# Designing an antibody Fv against inosine-5'-monophosphate dehydrogenase

The starting design is an antibody Fv, with a heavy chain (HC) and a light chain (LC), sitting against loops and strands of inosine-5'-monophosphate dehydrogenase from Methanosarcinales. All structures and outcomes here are computed, so experiments might disagree.

Target sequence, possibly a single domain: MKIKEIMTKDVICCSPDDPVKHVSQLLRENKISGIPVVHDDKVVGIITGKDILKLLEVPEKNTMLWLPSPFEVIEVPIRELINWEEAKHALDDVGIKKASEIMSQPVITASPENSLEAVASKMVKHNVNRIPIVEDGHLVGIITRQNVIAGLSLSDNGNSMDEE

Starting design: VH: EVQLQQSGPVLVKPGASVKISCKASGYTFTKYDMHWVRQSNGKSLEWIGRIEPNYGYTSYKHNFKDKASLTVDKSSSTAYMELHSLTSEDSAVYYCARGSRAYWGQGTTLTVSS VL: QAVVTQESALTTSPGETVTLTCRSSTGAVTTNNYVNWVQEKPDHLFTGLIAGTSYRLPGVPARFSGSLIGDKAALTITGAQTEDEAIYFCALDYNFQWVFGGGTKLTVL

This is the structural model for those sequences.
């Protein structure tokens, strides 16, 4: 089974120059946990909710951080340390950072012609939950662990002897 | 259908400034960087810099940082390069090129002569 | 600073297959370098041929193809024609900055 048969083709992506606030809104509105960063049709990075959470980590000086409604996904124990002035400044700082400043690089990618097993192996090897699918330098899809698991269910209806 | 139409040839004296335009059509202007390149007589192509047209961010090759200024007008889908403090060594053909799929303008000949 | 190297000149005959190469000083050329090939004809007429390693632009004859061969990018002209006599440049993308090769002058006799 090839990845092009099970990948998500309508990929939500962002630009390296997009504000993190915009990226956070895309993640929330589309109910996705990771988004490719695309520049001139090239996948240059990927941003996950974890990457955004790292921006909100209090420095070792224990700065409190309050997270108002635009960052619903970021409701973590750090609320106990938040005060009004620090929370206000931290949100402003997060909102103006660019996607390029927080994205993960290098990006692990795969081809739409790769097998399901090859992509699953890449996910495990690189400890990633999603892989952008690229053809001739262009983003054509994205595959998640959930897509892989669903694809294994469909593949079991096929001839497993062809896997070799 | 992608077209990059540049302004016409320019003849100027040393020390002048010039502004070259590059009007884009056939695609969403803000989706792709605009790059600028020059070719001096008998020389290879030199990359000058690029501009991201949605937010206006620029980057330049080091030796062009004080020579070129890149801007865009999103309403007219036009990129501009202003060249400063021109010398005869700046005489060249200047091209705009889209950041993806190798679409190039027709070139603008700049002659700096005293 | 990356240096991109091309053959300075190549000669071929109509109907023959010729391959132009593009090498990077920083290592093997990969799809992440988004190789572009452009053709320069007289009077500084530049025409894009190949984008992103192997994508042939609309209107470009099928005899032009792009690939990676070993550590280099390659432009192959299968069945060269007399109008293919031109200078061919490759460009490599390094973090949104372009580096051009010196160009290959192709003569078709």
């Amino acid at each position: 089974m090839k990845i092009k048969e099970i990948m998500t083709k309508d990929v939500i992506c962002c630009s390296p120059d997009d504000p993190v606030k915009h990226v956070s809104q895309l993640l929330r509105e589309n109910k996705i946990s990771g988004i490719p960063v695309v520049h001139d049709d090239k996948v240059v990075g990927i941003i996950t909710g974890k990457d955004i959470l790292k921006l909100l980590e209090v420095p070792e000086k224990n700065t409190m951080l309050w997270l108002p409604s635009p960052f619903e996904v970021i409701e973590v124990p750090i609320r106990e340390l938040i005060n009004w002035e620090e929370a206000k400044h931290a949100l402003d700082d997060v909102g103006i950072k660019k996607a390029s400043e927080i994205m993960s690089q290098p990006v692990i990618t795969a081809s739409p012609e790769n097998s399901l097993e090859a992509v699953a192996s890449k996910m495990v090897k690189h400890n990633v939950n999603r892989i952008p699918i690229v053809e001739d330098g262009h983003l054509v899809g994205i595959i998640t662990r959930q897509n892989v698991i669903a694809g294994l269910s469909l593949s079991d209806n096929g001839n497993s002897m062809d896997e070799e | 259908e992608v077209q990059l139409q540049q302004s016409g040839p320019v003849l100027v004296k040393p020390g002048a400034s010039v502004k070259i335009s590059c009007k884009a059509s056939g695609y969403t202007f803000t989706k792709y960087d605009m790059h600028w390149v020059r070719q001096s007589n008998g020389k290879s192509l030199e990359w000058i810099g690029r501009i991201e047209p949605n937010y206006g961010y620029t980057s330049y090759k080091h030796n062009f940082k004080d020579k070129a200024s890149l801007t865009v007008d999103k309403s007219s889908s036009t990129a501009y390069m202003e060249l400063h403090s021109l010398t005869s060594e700046d005489s060249a053909v200047y091209y705009c090129a889209r950041g993806s799929r190798a679409y190039w303008g027709q070139g603008t000949t700049l002659t700096v002569s005293s | 600073q990356a240096v991109v190297t091309q053959e300075s000149a190549l000669t071929t005959s109509p109907g023959e297959t010729v391959t132009l190469t593009c090498r990077s000083s920083t290592g093997a050329v990969t799809t992440n370098n988004y190789v572009n090939w452009v053709q320069e004809k007289p009077d500084h007429l530049f025409t894009g041929l190949i984008a992103g390693t192997s994508y042939r632009l609309p209107g470009v004859p099928a005899r032009f193809s792009g690939s990676l061969i070993g550590d280099k990018a390659a432009l192959t002209i299968t069945g060269a024609q007399t109008e293919d006599e031109a200078i061919y440049f490759c460009a490599l993308d390094y973090n949104f900055q372009w580096v051009f090769g010196g160009g290959t002058k192709l003569t078709v006799l």

Numbering is sequential along each chain, and residues without HC or LC belong to the target. The HC loops face two acidic patches, Asp17–Asp18 and Asp40–Asp41. LC Tyr34 and LC Asp93 meet Lys42, while LC Phe96 rests on His39 and Val44.

## The acidic patches and Lys42

Problem: What follows from combining HC Y55D, LC Y34G and LC D93L?

Solution: Predicted binding is far weaker, with no reliable pose. HC Tyr55, in CDR-H2, lies along Asp17, Asp18 and Pro19 and hydrogen-bonds to Asp18, so aspartate there may be repelled. The LC edits remove a ring and a salt bridge from Lys42. Any could be responsible.

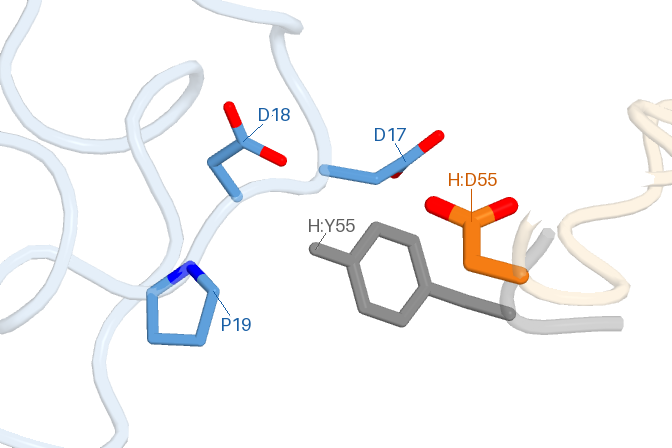
HC Y55D beside Asp17, Asp18 and Pro19, with the old side chain gray, the new one orange and target residues blue. Dashes in these pictures mark polar contacts in a single prediction; some don't hold up in repeat predictions, and the text doesn't count them.

Problem: How do HC Y32D, LC G52R and LC F96W fare together?

Solution: The modelled interface deteriorates sharply. HC Tyr32, in CDR-H1, covers Asp40 and Asp41, where another acid is probably unwelcome. LC Gly52 grazes Asp136, and enlarging it or LC Phe96 might cause crowding, but no dependable pose confirms this.

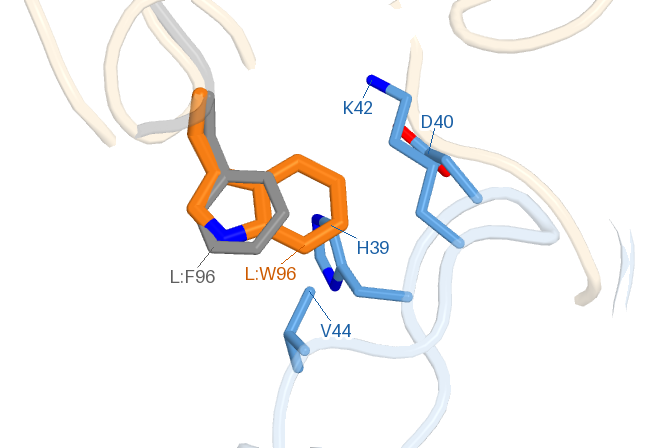
LC F96W with His39, Asp40, Lys42 and Val44.

Problem: What does HC G99E do alone in CDR-H3?

Solution: It is predicted to be severely damaging, and the Fv finds no settled position. HC Gly99 just brushes Asp40 and Lys42. There may be little room for a side chain, especially an acidic one.

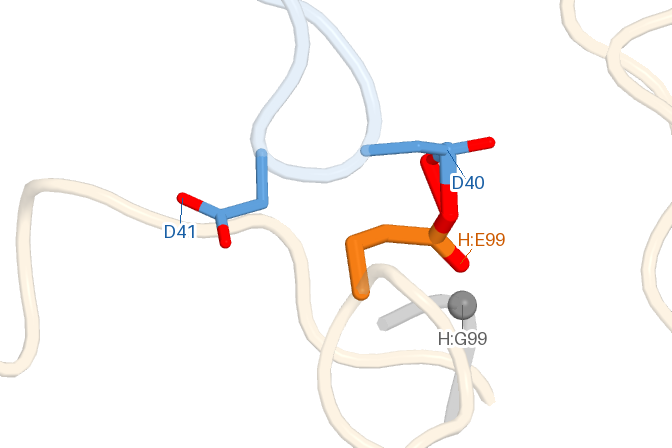
HC G99E near Asp40 and Asp41.

Problem: What about HC Y55K with LC T31E and LC N32R in CDR-L1?

Solution: This candidate ranks better and becomes the best design so far. HC Lys55 replaces tyrosine's packing and hydrogen bond with a salt bridge to Asp18 and a hydrogen bond to His22. LC Arg32 reaches Gln105, whereas its predecessor and both LC residues at position 31 lack steady contacts.

The pose shifts, adding hydrogen bonds from HC Lys31 to Asp41, HC Tyr57 to Asp18 and HC Ser100 to Asp40, while HC Tyr32 loses its bond to Asp41. Charge pairing plausibly helps, though the credit cannot be divided.

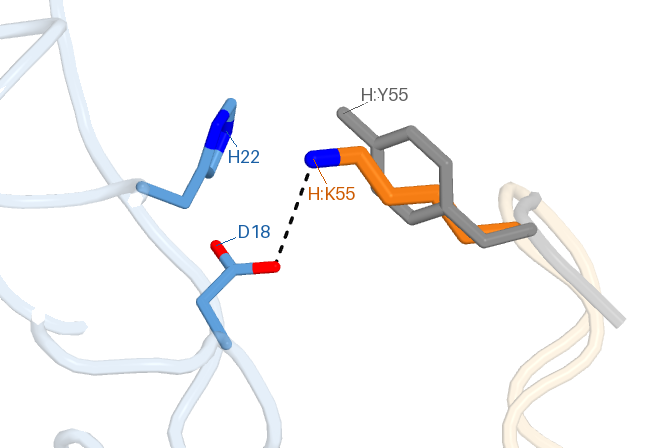
HC Y55K with Asp18 and His22.

## Around Asp17, His39 and Asp40

Problem: How does the design respond to HC Y32R, HC E52L and LC F96L?

Solution: It is predicted to bind far worse, without a credible pose. HC Glu52 only skims Asp17, but the other edits remove rings: HC Tyr32 from Asp40 and Asp41, and LC Phe96 from Pro16, His39 and Ser100. Lost packing may contribute.

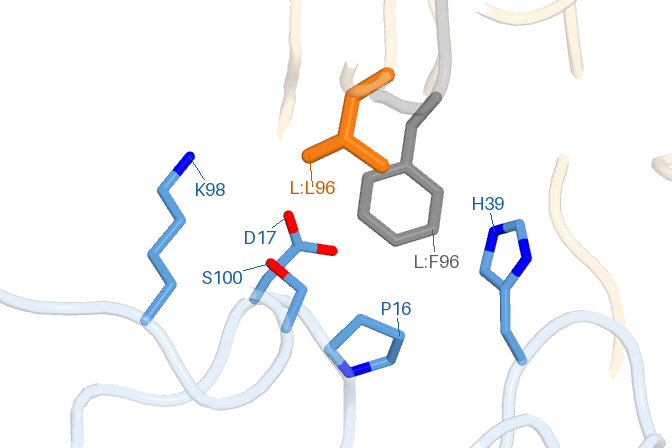
LC F96L with Pro16, His39 and Ser100.

Problem: What happens with HC S100G in CDR-H3?

Solution: The edit is predicted to be advantageous and is carried forward. Glycine gives up serine's packing against Asp40 but keeps the backbone hydrogen bond, and LC Phe96 regains Val44. Removing the side chain may let the loop settle more comfortably.

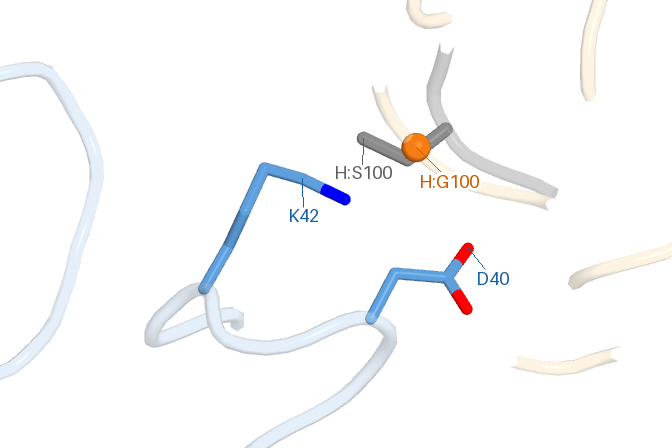
HC S100G beside Asp40 and Lys42.

Problem: How do HC E52D, HC K55Y and LC R32N compare with the best design so far?

Solution: Predicted binding is weaker. HC Tyr55 again packs and hydrogen-bonds at Asp18, but the salt bridge disappears. LC Asn32 merely grazes Val43 in place of arginine's Gln105 contact, and HC Asp52 puts negative charge close to Asp17. The pose shifts, undoing the hydrogen bonds gained in the earlier shift. Poorer charge matching is a plausible cause.

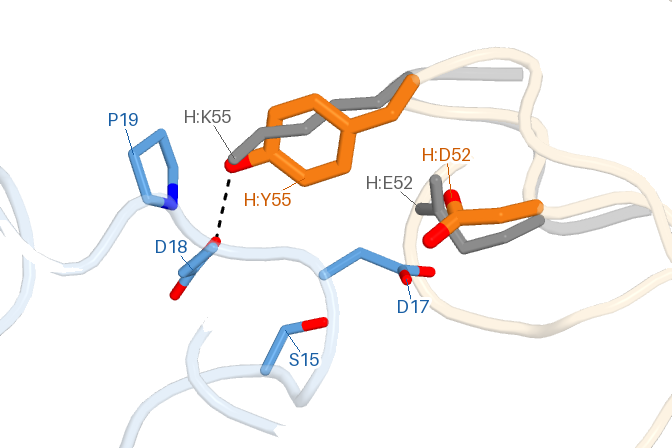
HC K55Y and HC E52D near Asp17, Asp18 and Pro19.

Problem: What results from HC D33Y, HC G99N and LC F96V?

Solution: The candidate ranks far worse, and its placement is uncertain. HC Asp33 hydrogen-bonds to His39 and, through backbone, to Asp40. Enlarging it and HC Gly99 could crowd Asp40, while LC Val96 offers less packing surface than phenylalanine.

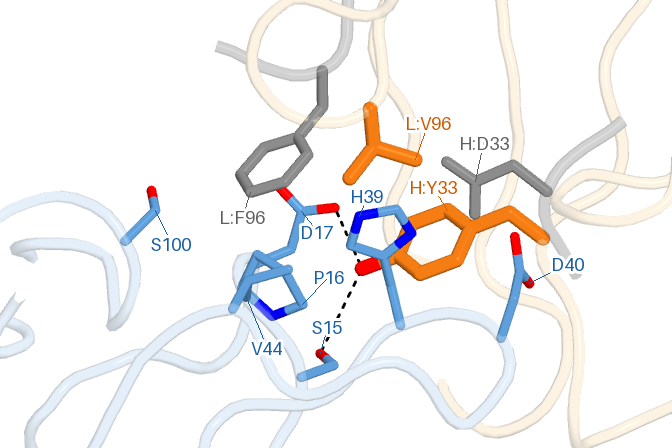
LC F96V and HC D33Y with Pro16, His39, Asp40 and Val44.

## CDR-H1 and the Asp40–Asp41 loop

Problem: What is the effect of HC K31R, HC Y32R and HC G99T?

Solution: The combination is predicted to be highly damaging and yields no trustworthy pose. HC Lys31 bonds to Asp41 backbone to backbone, which arginine could also do. Losing the HC Tyr32 ring or filling the space at HC Gly99 seems a likelier cause.

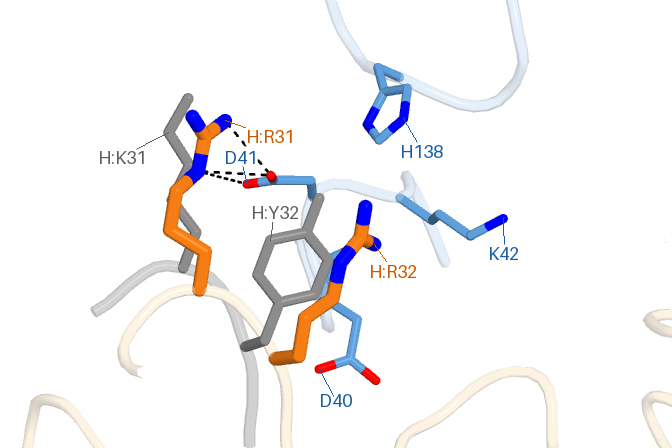
HC Y32R and HC K31R near Asp40 and Asp41.

Problem: And HC Y32R by itself?

Solution: It ranks worse. Arginine still packs against Asp40 and forms a salt bridge with Asp41, but tyrosine's packing on Asp41 goes, as does LC Phe96's on Val44. Ring shape may matter more here than opposite charge. The milder setback suggests that the companion edits added harm in the earlier combinations.

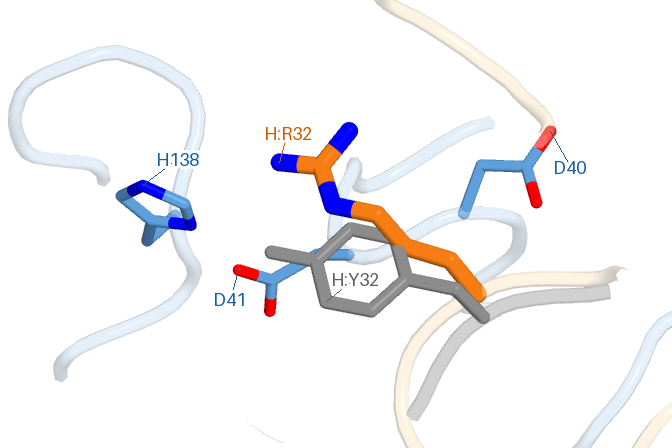
HC Y32R with Asp40, Asp41 and His138.

Problem: Where do HC Y32L, HC Y57H and LC R32G lead?

Solution: Predicted binding is much weaker, and the model cannot place the Fv with confidence. Leucine lacks the flat face that covers Asp40 and Asp41. Histidine may not reproduce HC Tyr57's packing on Asp17 and hydrogen bond to Asp18, and glycine drops the side chain touching Gln105.

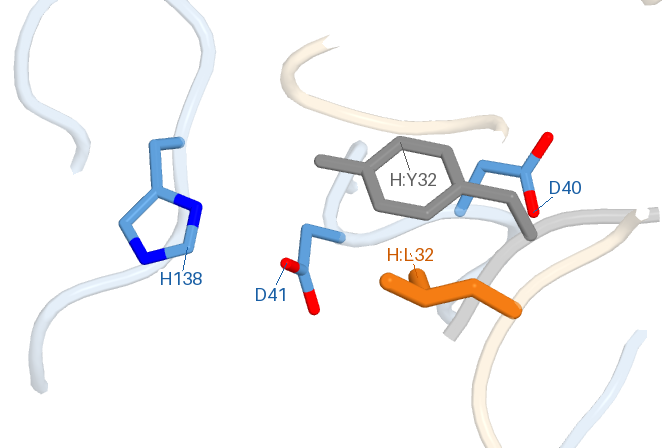
HC Y32L beside Asp40 and Asp41.

Problem: How about HC Y32V, HC D33E and LC Y34K?

Solution: The modelled interface deteriorates badly, leaving no clear pose. Valine removes the ring over Asp40 and Asp41, glutamate lengthens an acid already near Asp40, and lysine puts like charge where LC Tyr34 meets Lys42. Each is a plausible liability.

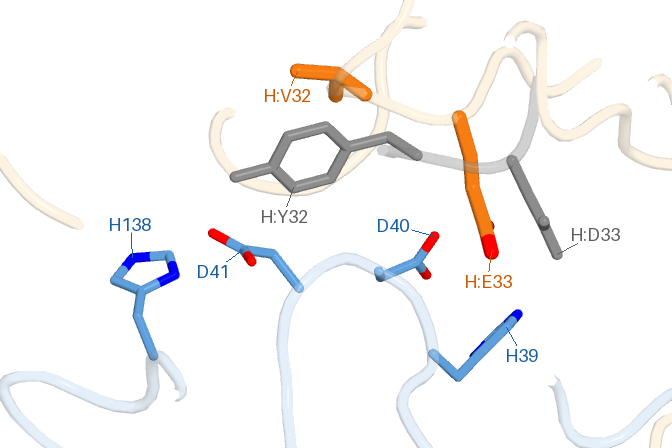
HC D33E and HC Y32V with His39, Asp40 and Asp41.

## The His39–Lys42 stretch and its neighbours

Problem: What comes of HC Y32G, HC R50L and LC Y34F?

Solution: This candidate is predicted to bind far worse and has no convincing pose. It sacrifices HC Tyr32's packing and HC Arg50's salt bridge with Asp17. Phenylalanine keeps a ring available for Lys42, so the HC edits seem likelier causes.

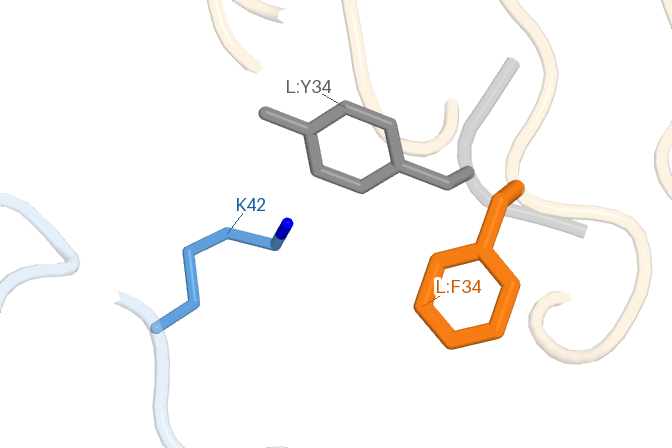
LC Y34F beside Lys42.

Problem: What does LC Y34M do alone?

Solution: It is predicted to be tolerated, ranking about the same, and is not kept. Methionine loses tyrosine's packing against Lys42 and makes no steady contact. LC Phe96 leaves Val44, while HC Tyr57 gains packing on Asp18. Neither lost contact appears essential.

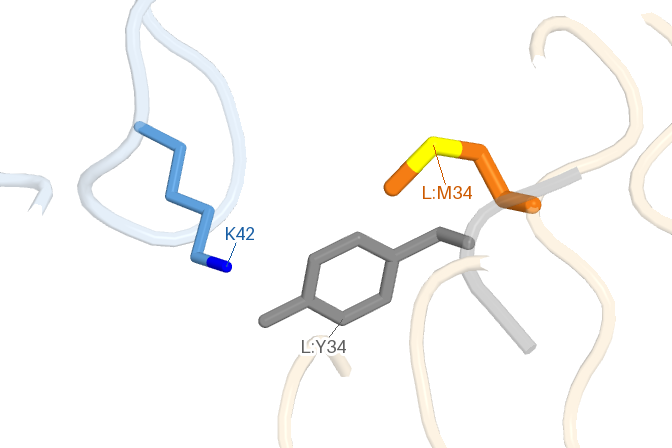
LC Y34M beside Lys42.

Problem: What do HC D33S, HC N54K and LC Y55D do together?

Solution: The modelled interface improves, and all three edits are kept. HC Ser33 gives up aspartate's His39 contacts, keeps the backbone bond to Asp40, and replaces a like-charge encounter with another hydrogen bond to it. That relief plausibly helps, although HC Glu52 now lies near Asp17 and Asp40. HC position 54 and LC position 55 make no steady contact before or after, but their contribution cannot be excluded.

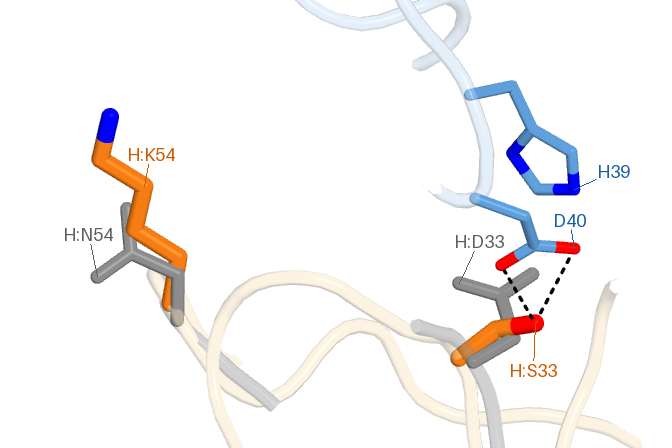
HC D33S and HC N54K with His39 and Asp40.

## What this target wants

That last candidate is the best overall and is predicted to bind far better than the start, in a confidently modelled pose. It carries HC D33S, N54K, Y55K and S100G, with LC T31E, N32R and Y55D.

Final design: VH: EVQLQQSGPVLVKPGASVKISCKASGYTFTKYSMHWVRQSNGKSLEWIGRIEPKKGYTSYKHNFKDKASLTVDKSSSTAYMELHSLTSEDSAVYYCARGGRAYWGQGTTLTVSS VL: QAVVTQESALTTSPGETVTLTCRSSTGAVTERNYVNWVQEKPDHLFTGLIAGTSDRLPGVPARFSGSLIGDKAALTITGAQTEDEAIYFCALDYNFQWVFGGGTKLTVL

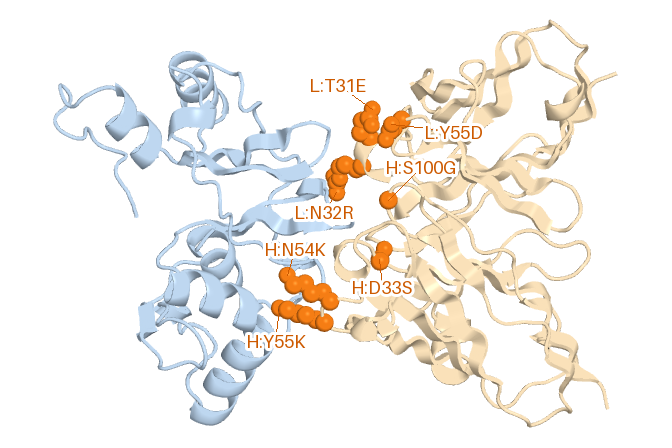
The final complex, with the target pale blue, the binder pale orange and side chains changed from the start as orange spheres.

At Asp17–Asp18, the predictions favor positive charge and hydrogen-bond donors: HC Arg50, HC Lys55 and HC Tyr57. At Asp40–Asp41, they favor the HC Tyr32 ring, a small neutral donor such as HC Ser33, and glycine at HC positions 99 and 100. LC Phe96 supplies broad packing across Pro16, His39, Val44, Ser100 and Met103, and LC Arg32 reaches Gln105, while LC position 34 accepts tyrosine or methionine.

The predictions disfavor new acids facing the aspartates, added bulk at HC position 99, and replacing HC Tyr32, even for a salt bridge. Single edits support the preferences at HC positions 32, 99 and 100 and the tolerance at LC position 34. The rest is inferred from contacts and combined edits.